# Side-chain replacements in an antibody Fv against a phage transcription regulator

A tryptophan displays its broad indole ring from a loop of the target, the negative regulator of transcription from an Escherichia phage. It belongs to a site that also includes a loop methionine and several charged helical residues, and an antibody Fv was modelled against this surface. Every structure and outcome described here came from computational prediction, and binding was never measured.

Target sequence: MHMNKRTNRQDWHRADIVAELRKRNMSLAELGRSNHLSSSTLKNALDKRYPKAEKIIADALGMTPQDIWPSRY

Starting Fv: VH: EVQLVQSGAEVKKPGESLKISCKGSGYTDDDFRIGWVRQMPGKGLEWMGMINLDLSTIRYSPSFQGQVTISADKSITTAYLQWSSLKASDTAMYYCARIMRVGSEPEEDPWGQGTLVTVSS VL: DIVMTQTPLSSPVTLGQPASISCRSSQSLVFGFGINLLSWLQQRPGQPPRLLIYKASDRLSGVPDRFSGSGAGTDFTLKISRVEAEDVGVYYCMQVFAVNRTFGGGTKVEIK

Modelled complex:
Amino acid sequence: MHMNKRTNRQDWHRADIVAELRKRNMSLAELGRSNHLSSSTLKNALDKRYPKAEKIIADALGMTPQDIWPSRY
Amino acid sequence: EVQLVQSGAEVKKPGESLKISCKGSGYTDDDFRIGWVRQMPGKGLEWMGMINLDLSTIRYSPSFQGQVTISADKSITTAYLQWSSLKASDTAMYYCARIMRVGSEPEEDPWGQGTLVTVSS
Amino acid sequence: DIVMTQTPLSSPVTLGQPASISCRSSQSLVFGFGINLLSWLQQRPGQPPRLLIYKASDRLSGVPDRFSGSGAGTDFTLKISRVEAEDVGVYYCMQVFAVNRTFGGGTKVEIK
């Protein structure tokens, strides 16, 4: 998977999001704790629009929510 | 078109507090991140941490966690680096740099000019 | 932390001759399947660092084409095809893969 800066027609697969976090020694559970949210709350963003959780995940990867989930925006 | 202008050089004594600034101009409103880098005299570059001005998220390097405070004032596009009690070992050049989001194509050099901090008794 | 090992520490070069700087990371810097999150910086004497190369091989606008970056994964190289007097300074690699960014130790390029 690669990011297309001009147009991003496809949302990232949840497995790819988790893999990129793991490459950085991060997990949804750790990210949730540091932002006072449960891991289930962050997991919900993988499935449906949840702007706060989306921002937290995207920031951890150095991206914006629109970069990861272009269909939602 | 983005420029980062840092506050001027500082001469301080051990134990004093200090807050230095990094002001951006020409930025867009979304996803504006600033990182801080230390360079001790004659040494290499050290990452201190970063702040996302739009999300107010702060991430410290482990070596600097608890040693400095990174903050920002989004209304004036300014990031800050702050010490509550300076040590002689804090003598260094401090740079800010704009952190580009993954996949972006930077058009300009993202580094500020540096702020020299001298701490001596 | 991702450790960045940079060699050589010093690269004295005859004017007009090539220079080559190596950078190795303790883990892969690949984002997704093809983006290498590695930057090269130049710091001329008395100046702040400046970005030369991003994504391992992409030159920032205004950087001369005598600078080229290559490599992938954990092994990266910066080459200066014909060193000029203005190229004197210290060069750093910097991984921008992890939140906690790290730099190589620097390579001093100087004219001999």

Binder residues carry the prefix VH or VL, and residues without a prefix belong to the target. Numbering is sequential along each chain and follows no antibody convention.

In the starting model, Asp59 formed salt bridges with VH Arg33 and VH Arg59 and hydrogen bonds with VH Asn52 and VH Thr57. In CDR-H3, VH Arg101 paired with Asp67, and VH Val102 lay against Gly62 and Met63. VL Phe31 and VL Phe97 together covered a patch that included Trp12 and Arg24. This design served as the first lead.

Candidate 1. Replacing VL Phe97 with Glu, in CDR-L3, sharply decreased predicted affinity. The phenylalanine had rested against Lys23 and Arg24, with its backbone hydrogen-bonded to Arg24. A carboxylate might seem suited to these basic residues, but their long hydrocarbon stems also offer a good surface for a ring. The variant could not be placed reliably on the target, so lost packing is only a plausible explanation.

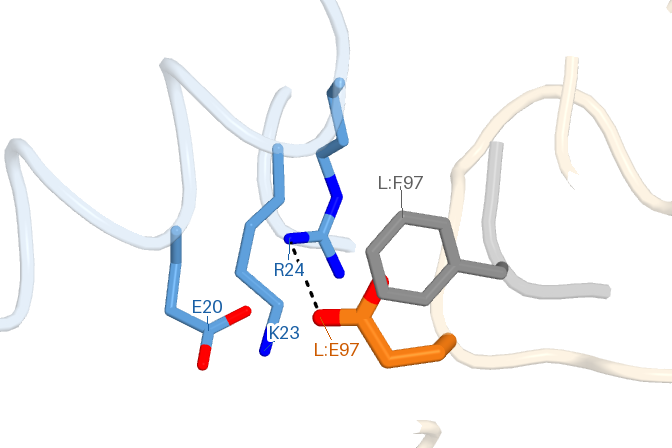
VL Phe97 to Glu is shown near Glu20, Lys23 and Arg24, with the old side chain gray, the new one orange and the target residues blue. Throughout, dashed lines are the polar contacts of just the one model drawn; only those that persist from model to model count as bonds in the text.

Candidate 2. VH Arg33 to Tyr, combined with VL Ile35 to Tyr, was disfavored by the calculation. In CDR-H1, the tyrosine reduced the salt bridge with Asp59 to a hydrogen bond, and it leaned on Gly62 where arginine had bonded to the backbone. In CDR-L1, VL Tyr35 made new hydrogen bonds to the backbone of His2, Met3 and Asn4. These gains near the target's N terminus apparently did not offset the costs of the pair.

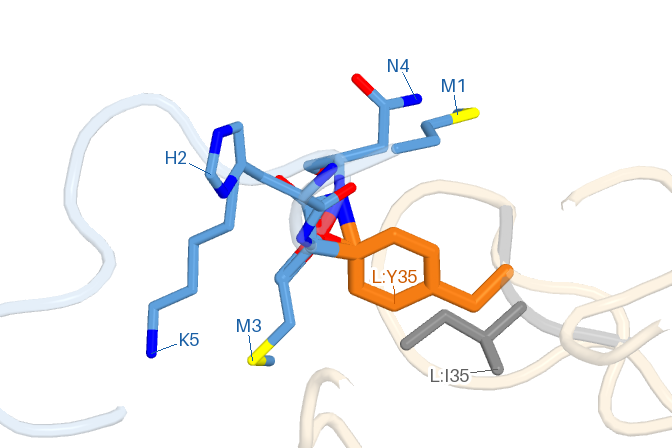
VL Ile35 to Tyr is shown beside the target segment from Met1 to Lys5.

Candidate 3. The CDR-L1 pair VL Val30 to Lys and VL Leu37 to Asp underperformed in silico. Both original residues had only grazed the target. The lysine remained marginal, while the aspartate gained a salt bridge with Arg24. Charged groups must shed water to enter an interface, and that cost may have exceeded the return.

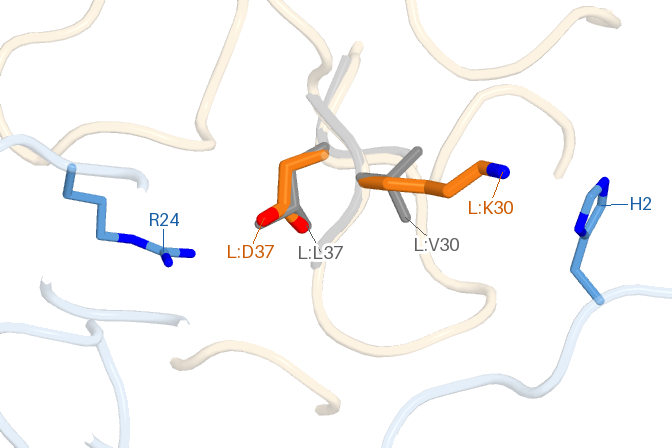
VL Val30 to Lys and VL Leu37 to Asp appear with His2 and Arg24.

Candidate 4. With VH Thr57 to His and VL Phe31 to Trp, the Fv was expected to be a weaker binder. The CDR-H2 threonine had hydrogen-bonded to Asp59, and the CDR-L1 phenylalanine had fitted among Trp12, Glu20, Arg24 and Met63. Either larger side chain might have crowded its neighbors, but no dependable arrangement of the complex emerged to show this.

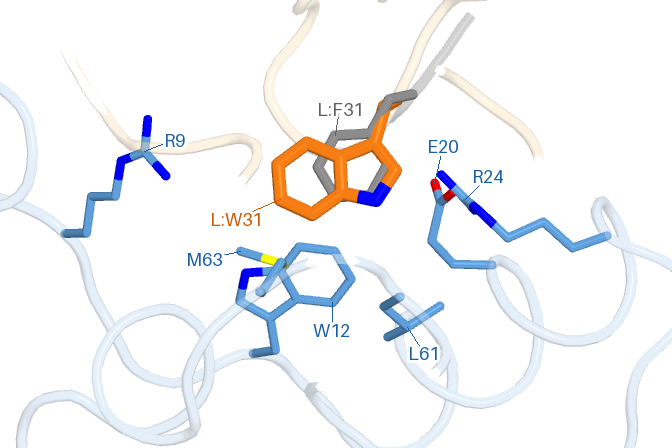
VL Phe31 to Trp is drawn with target residues including Trp12, Glu20, Arg24 and Met63.

Candidate 5. VL Phe31 to Met together with VL Gly32 to Leu greatly increased predicted affinity. The methionine retained contact with Trp12 and Met63. The leucine kept the glycine's backbone hydrogen bond to Glu20 and added packing against Trp12, Asp16 and Glu20. The Fv shifted, bringing VL Phe33 onto Trp12 and VH Asp54 into a salt bridge with Lys55, while VH Val102 lost its hold on Gly62. Fuller nonpolar coverage of the tryptophan probably contributed, although neither replacement was tested alone. Both were carried forward in the current lead.

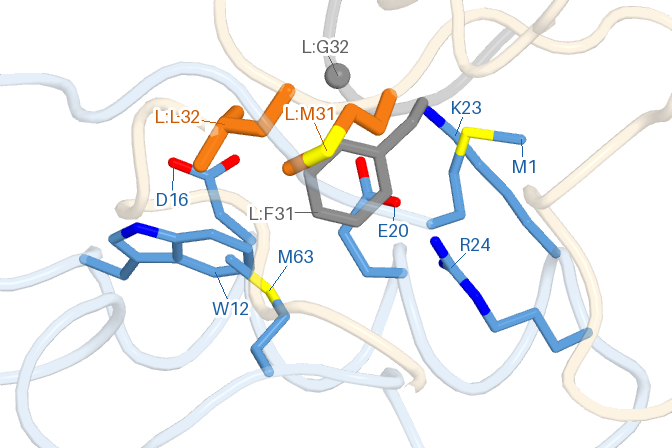
VL Phe31 to Met and VL Gly32 to Leu are shown with Trp12, Asp16, Glu20 and Met63.

Candidate 6. VH Pro110 to Trp and VL Leu32 to Arg left predicted affinity about the same. The arginine preserved the leucine's contacts and added a salt bridge with Asp16, while VH position 110 stayed off the target. The arginine's long stem could apparently stand in for leucine, but the pair offered no net gain and was not kept.

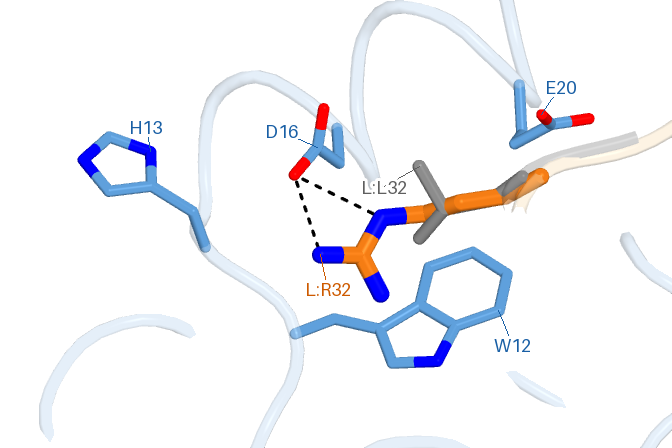
VL Leu32 to Arg appears alongside Trp12, His13, Asp16 and Glu20.

Candidate 7. VH Leu55 to His with VH Arg98 to Trp was neutral in the calculation. Like the leucine, the CDR-H2 histidine lay against Lys55 and Asp59, and it added a hydrogen bond to the latter. VH position 98 made no lasting contact. As the Fv shifted, Asp59 gained a salt bridge with VH Arg33 and lost one with VH Arg59, and the bridge to Lys55 also broke. Gains and losses seemed to cancel.

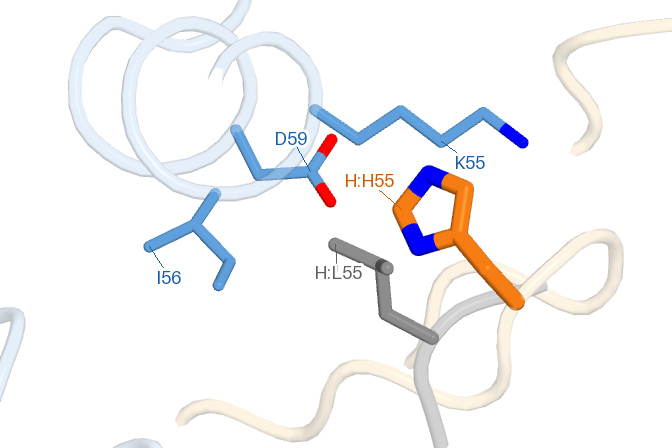
VH Leu55 to His is shown with Lys55, Ile56 and Asp59.

Candidate 8. VH Arg33 to Met plus VH Ser104 to Met was expected to hurt binding. VH Met33 gave up the arginine's hydrogen bond to the Gly62 backbone and settled against Asp59, which lost its bond to VH Thr57. VH position 104 had no stable partner before or after. A nonpolar group beside a carboxylate may have been the liability, though the two effects were not separated.

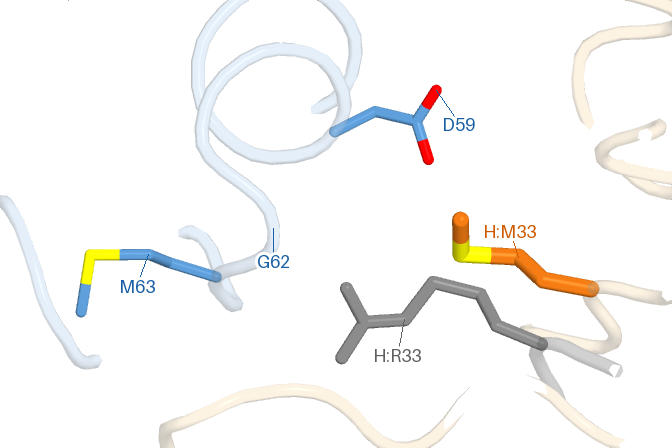
VH Arg33 to Met is drawn near Asp59, Gly62 and Met63.

Candidate 9. VH Arg33 to Gln and VH Pro106 to Tyr roughly matched the current lead in silico. The glutamine hydrogen-bonded to Asp59 in place of the old bond to Gly62, and the CDR-H3 tyrosine brushed Asn4. Asp59 lost its links to VH Thr57 and VH Arg59, so the polar network appeared to be rearranged without benefit.

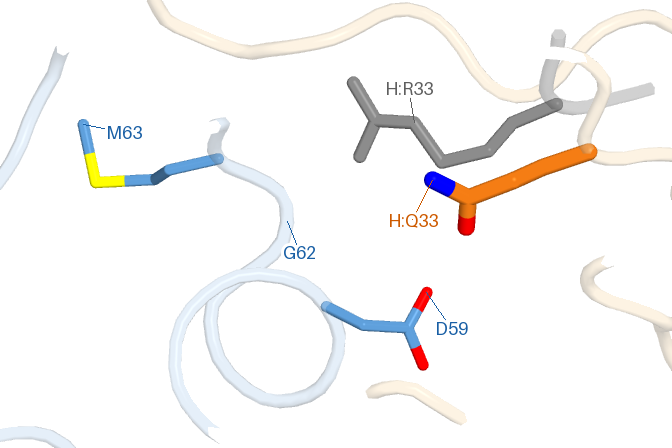
VH Arg33 to Gln is shown with Asp59, Gly62 and Met63.

Candidate 10. VH Arg101 to Ser, paired with VL Phe33 to Leu, was favored by the calculation. The arginine had lain along Thr64 and formed a salt bridge with Asp67, whereas the serine hydrogen-bonded to Asp67 and sat against Met63. VH Val102 regained its backbone hydrogen bond with Gly62 but slipped off Met63, and VL Leu33 lost the phenylalanine's contact with Trp12. The small serine may have let CDR-H3 seat better, but its contribution was not isolated. Both replacements entered the current lead.

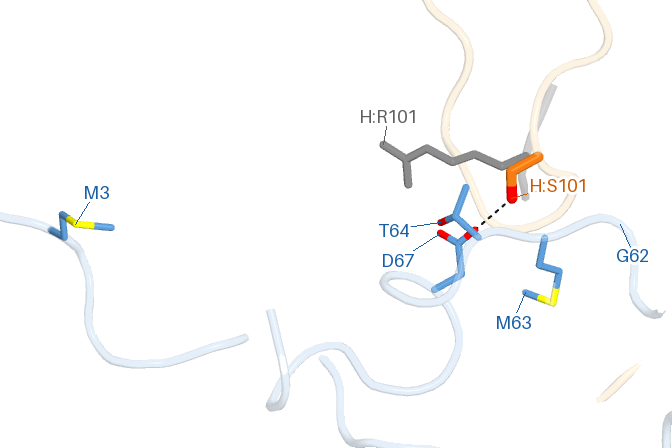
VH Arg101 to Ser appears with Gly62, Met63, Thr64 and Asp67.

Candidate 11. VH Gly103 to Leu slightly increased predicted affinity. Where glycine had only skimmed Arg9, Met63 and Asp67, leucine rested against the last two, and neighboring VH Val102 recovered its contact with Met63. This single CDR-H3 replacement probably helped by adding nonpolar surface around the methionine. The candidate became the current lead.

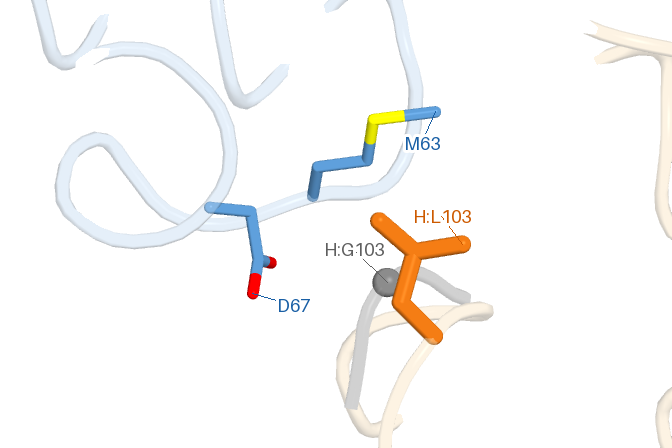
VH Gly103 to Leu is shown beside Met63 and Asp67.

Candidate 12. VH Thr28 to Ile and VH Glu105 to Lys made no appreciable difference to predicted affinity. Neither the CDR-H1 position nor the CDR-H3 position engaged the target consistently in either form, which probably explains why even a charge reversal was tolerated.

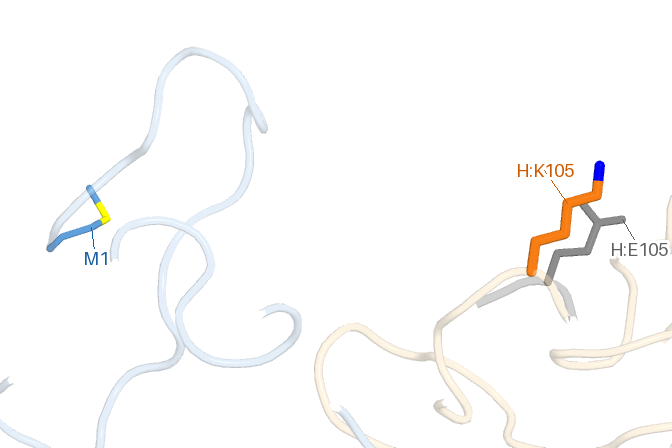
VH Glu105 to Lys is drawn with Met1 of the target.

Candidate 13. VL Tyr54 to Val was neither favored nor disfavored by the calculation. This framework position had no persistent target contact with either side chain. VH Arg59 and VL Val99 came to rest against Ala60 without evident benefit, and the current lead was retained.

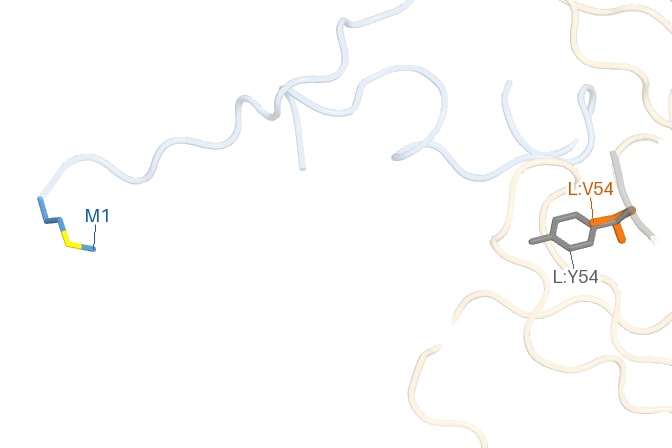
VL Tyr54 to Val is shown with Met1 of the target.

Candidate 14. VH Arg33 to Asn left predicted affinity essentially unchanged. By this stage the arginine made only glancing contact with Asp59, Gly62 and Met63, and the asparagine scarcely reached Asp59. The arginine's charge thus seemed dispensable in the current lead, despite its salt bridge in the starting model.

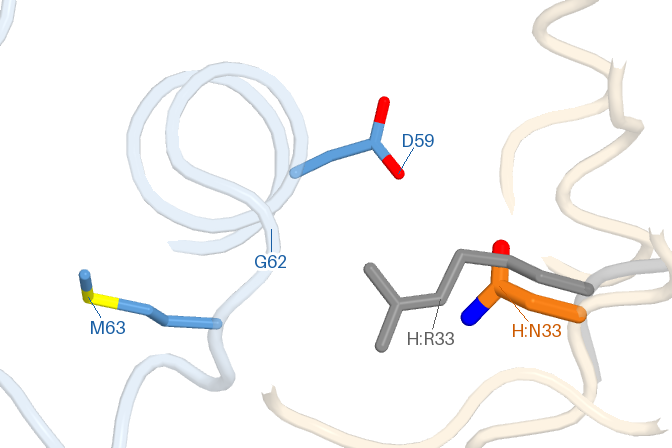
VH Arg33 to Asn appears near Asp59, Gly62 and Met63.

Candidate 15. VH Ser101 to Asn with VH Val102 to Thr decreased predicted affinity. The asparagine hydrogen-bonded to both Thr64 and Asp67 but lacked the serine's contact with Met63. The threonine lost the valine's packing against Gly62 and Met63, as well as the backbone hydrogen bond. Threonine resembles valine in shape, so its hydroxyl may have suited this surface poorly, although the larger neighbor could also have displaced it.

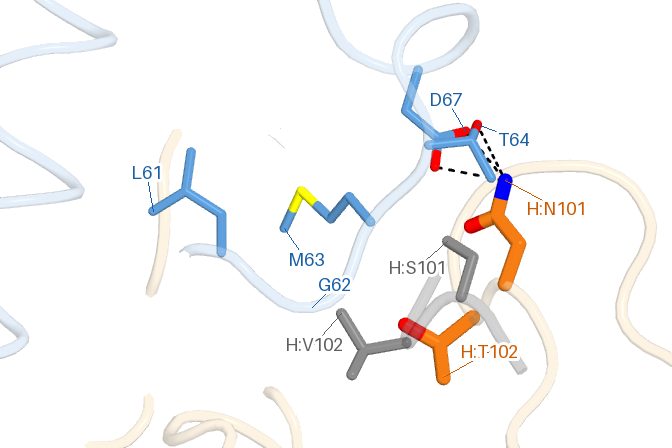
VH Ser101 to Asn and VH Val102 to Thr are shown with Leu61 through Thr64 and Asp67.

Candidate 16. The combination of VH Asp54 to Ala and VL Met31 to Asn underperformed the current lead in silico. Alanine removed the CDR-H2 salt bridge with Lys55. Asparagine, shorter and more polar than methionine, left Trp12 and Met63 and made only faint contact with Glu20 and Arg24. Either loss could account for the result.

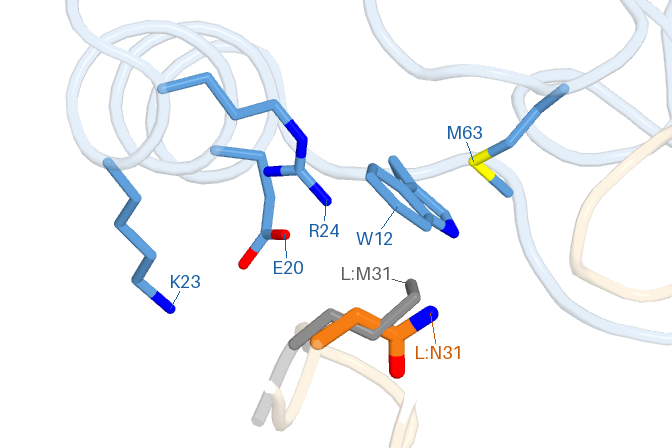
VL Met31 to Asn is drawn with Trp12, Glu20, Lys23, Arg24 and Met63.

Candidate 17. VH Met100 to Pro and VH Val102 to Pro were expected to give a weaker binder. The first replacement lost a marginal contact with Gly62. VH Pro102 still touched Met63, but the backbone hydrogen bond with Gly62 disappeared. Proline has no amide hydrogen and restricts backbone geometry, so the pair probably kept CDR-H3 from matching the target loop.

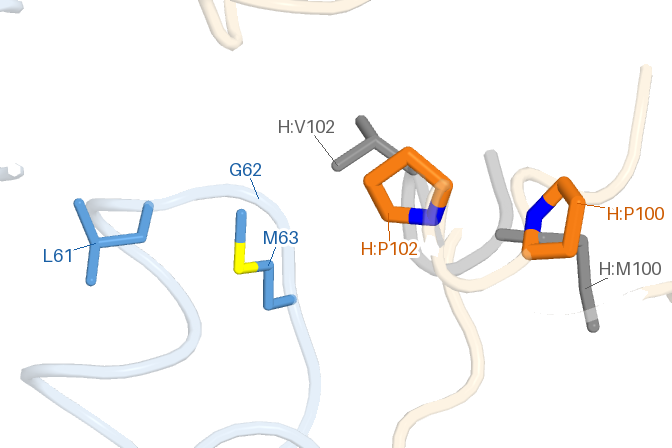
VH Met100 to Pro and VH Val102 to Pro appear with Leu61, Gly62 and Met63.

Candidate 18. After VH Asp109 to Gly and VL Val99 to His, predicted affinity stayed about level. The CDR-H3 position had no regular target contact, and the CDR-L3 histidine gave up only a light touch on Ala60. New contacts elsewhere with His2 and Asn4 brought no evident advantage, and neither replacement was kept.

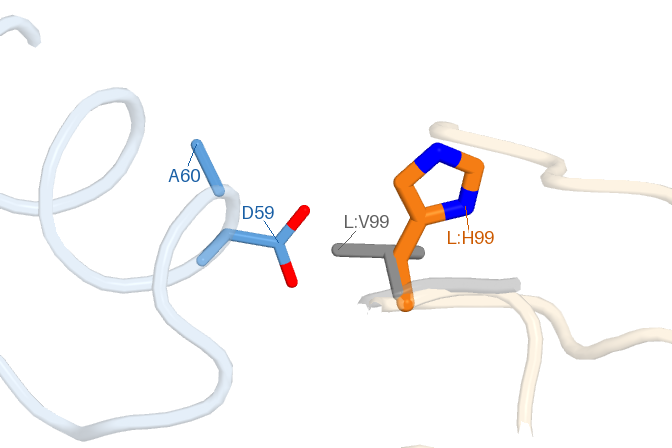
VL Val99 to His is shown near Asp59 and Ala60.

The best design overall was candidate 11, which was expected to be a much stronger binder than the starting Fv and had a confidently predicted interface. It carried VL Phe31 to Met, VL Gly32 to Leu, VL Phe33 to Leu, VH Arg101 to Ser and VH Gly103 to Leu.

Final Fv: VH: EVQLVQSGAEVKKPGESLKISCKGSGYTDDDFRIGWVRQMPGKGLEWMGMINLDLSTIRYSPSFQGQVTISADKSITTAYLQWSSLKASDTAMYYCARIMSVLSEPEEDPWGQGTLVTVSS VL: DIVMTQTPLSSPVTLGQPASISCRSSQSLVMLLGINLLSWLQQRPGQPPRLLIYKASDRLSGVPDRFSGSGAGTDFTLKISRVEAEDVGVYYCMQVFAVNRTFGGGTKVEIK

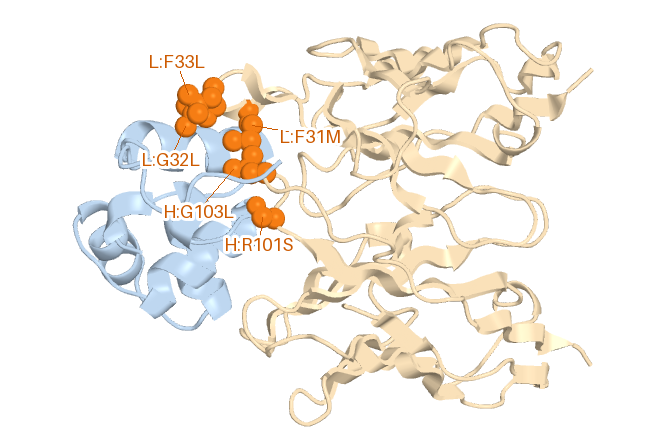
The whole final complex is shown with the target pale blue, the binder pale orange and the side chains that differ from the start as orange spheres.

Against this target, the predictions favored nonpolar coverage of Trp12 and Met63. In CDR-L1, that meant a flexible hydrophobic residue at VL position 31 and enough hydrocarbon at VL position 32 to reach Trp12, as leucine or arginine provided. In CDR-H3, it meant a small hydrogen-bonding residue at VH position 101 facing Asp67, followed by aliphatic VH Val102 and VH Leu103, with the valine backbone bonded to Gly62. Around this core, the preferred model kept the ring of VL Phe97 against Lys23 and Arg24, acidic VH Asp54 opposite Lys55, and VH Asn52, VH Leu55 and VH Arg59 around Asp59.

The clearest choice to avoid in the predictions was glutamate at VL position 97. Paired replacements also argued, less directly, against tryptophan or asparagine at VL position 31, threonine or proline at VH position 102, and tyrosine or methionine at VH position 33, where polar amides were tolerated. Added salt bridges and contacts with the target's N terminus were not in themselves reliable signs of higher predicted affinity.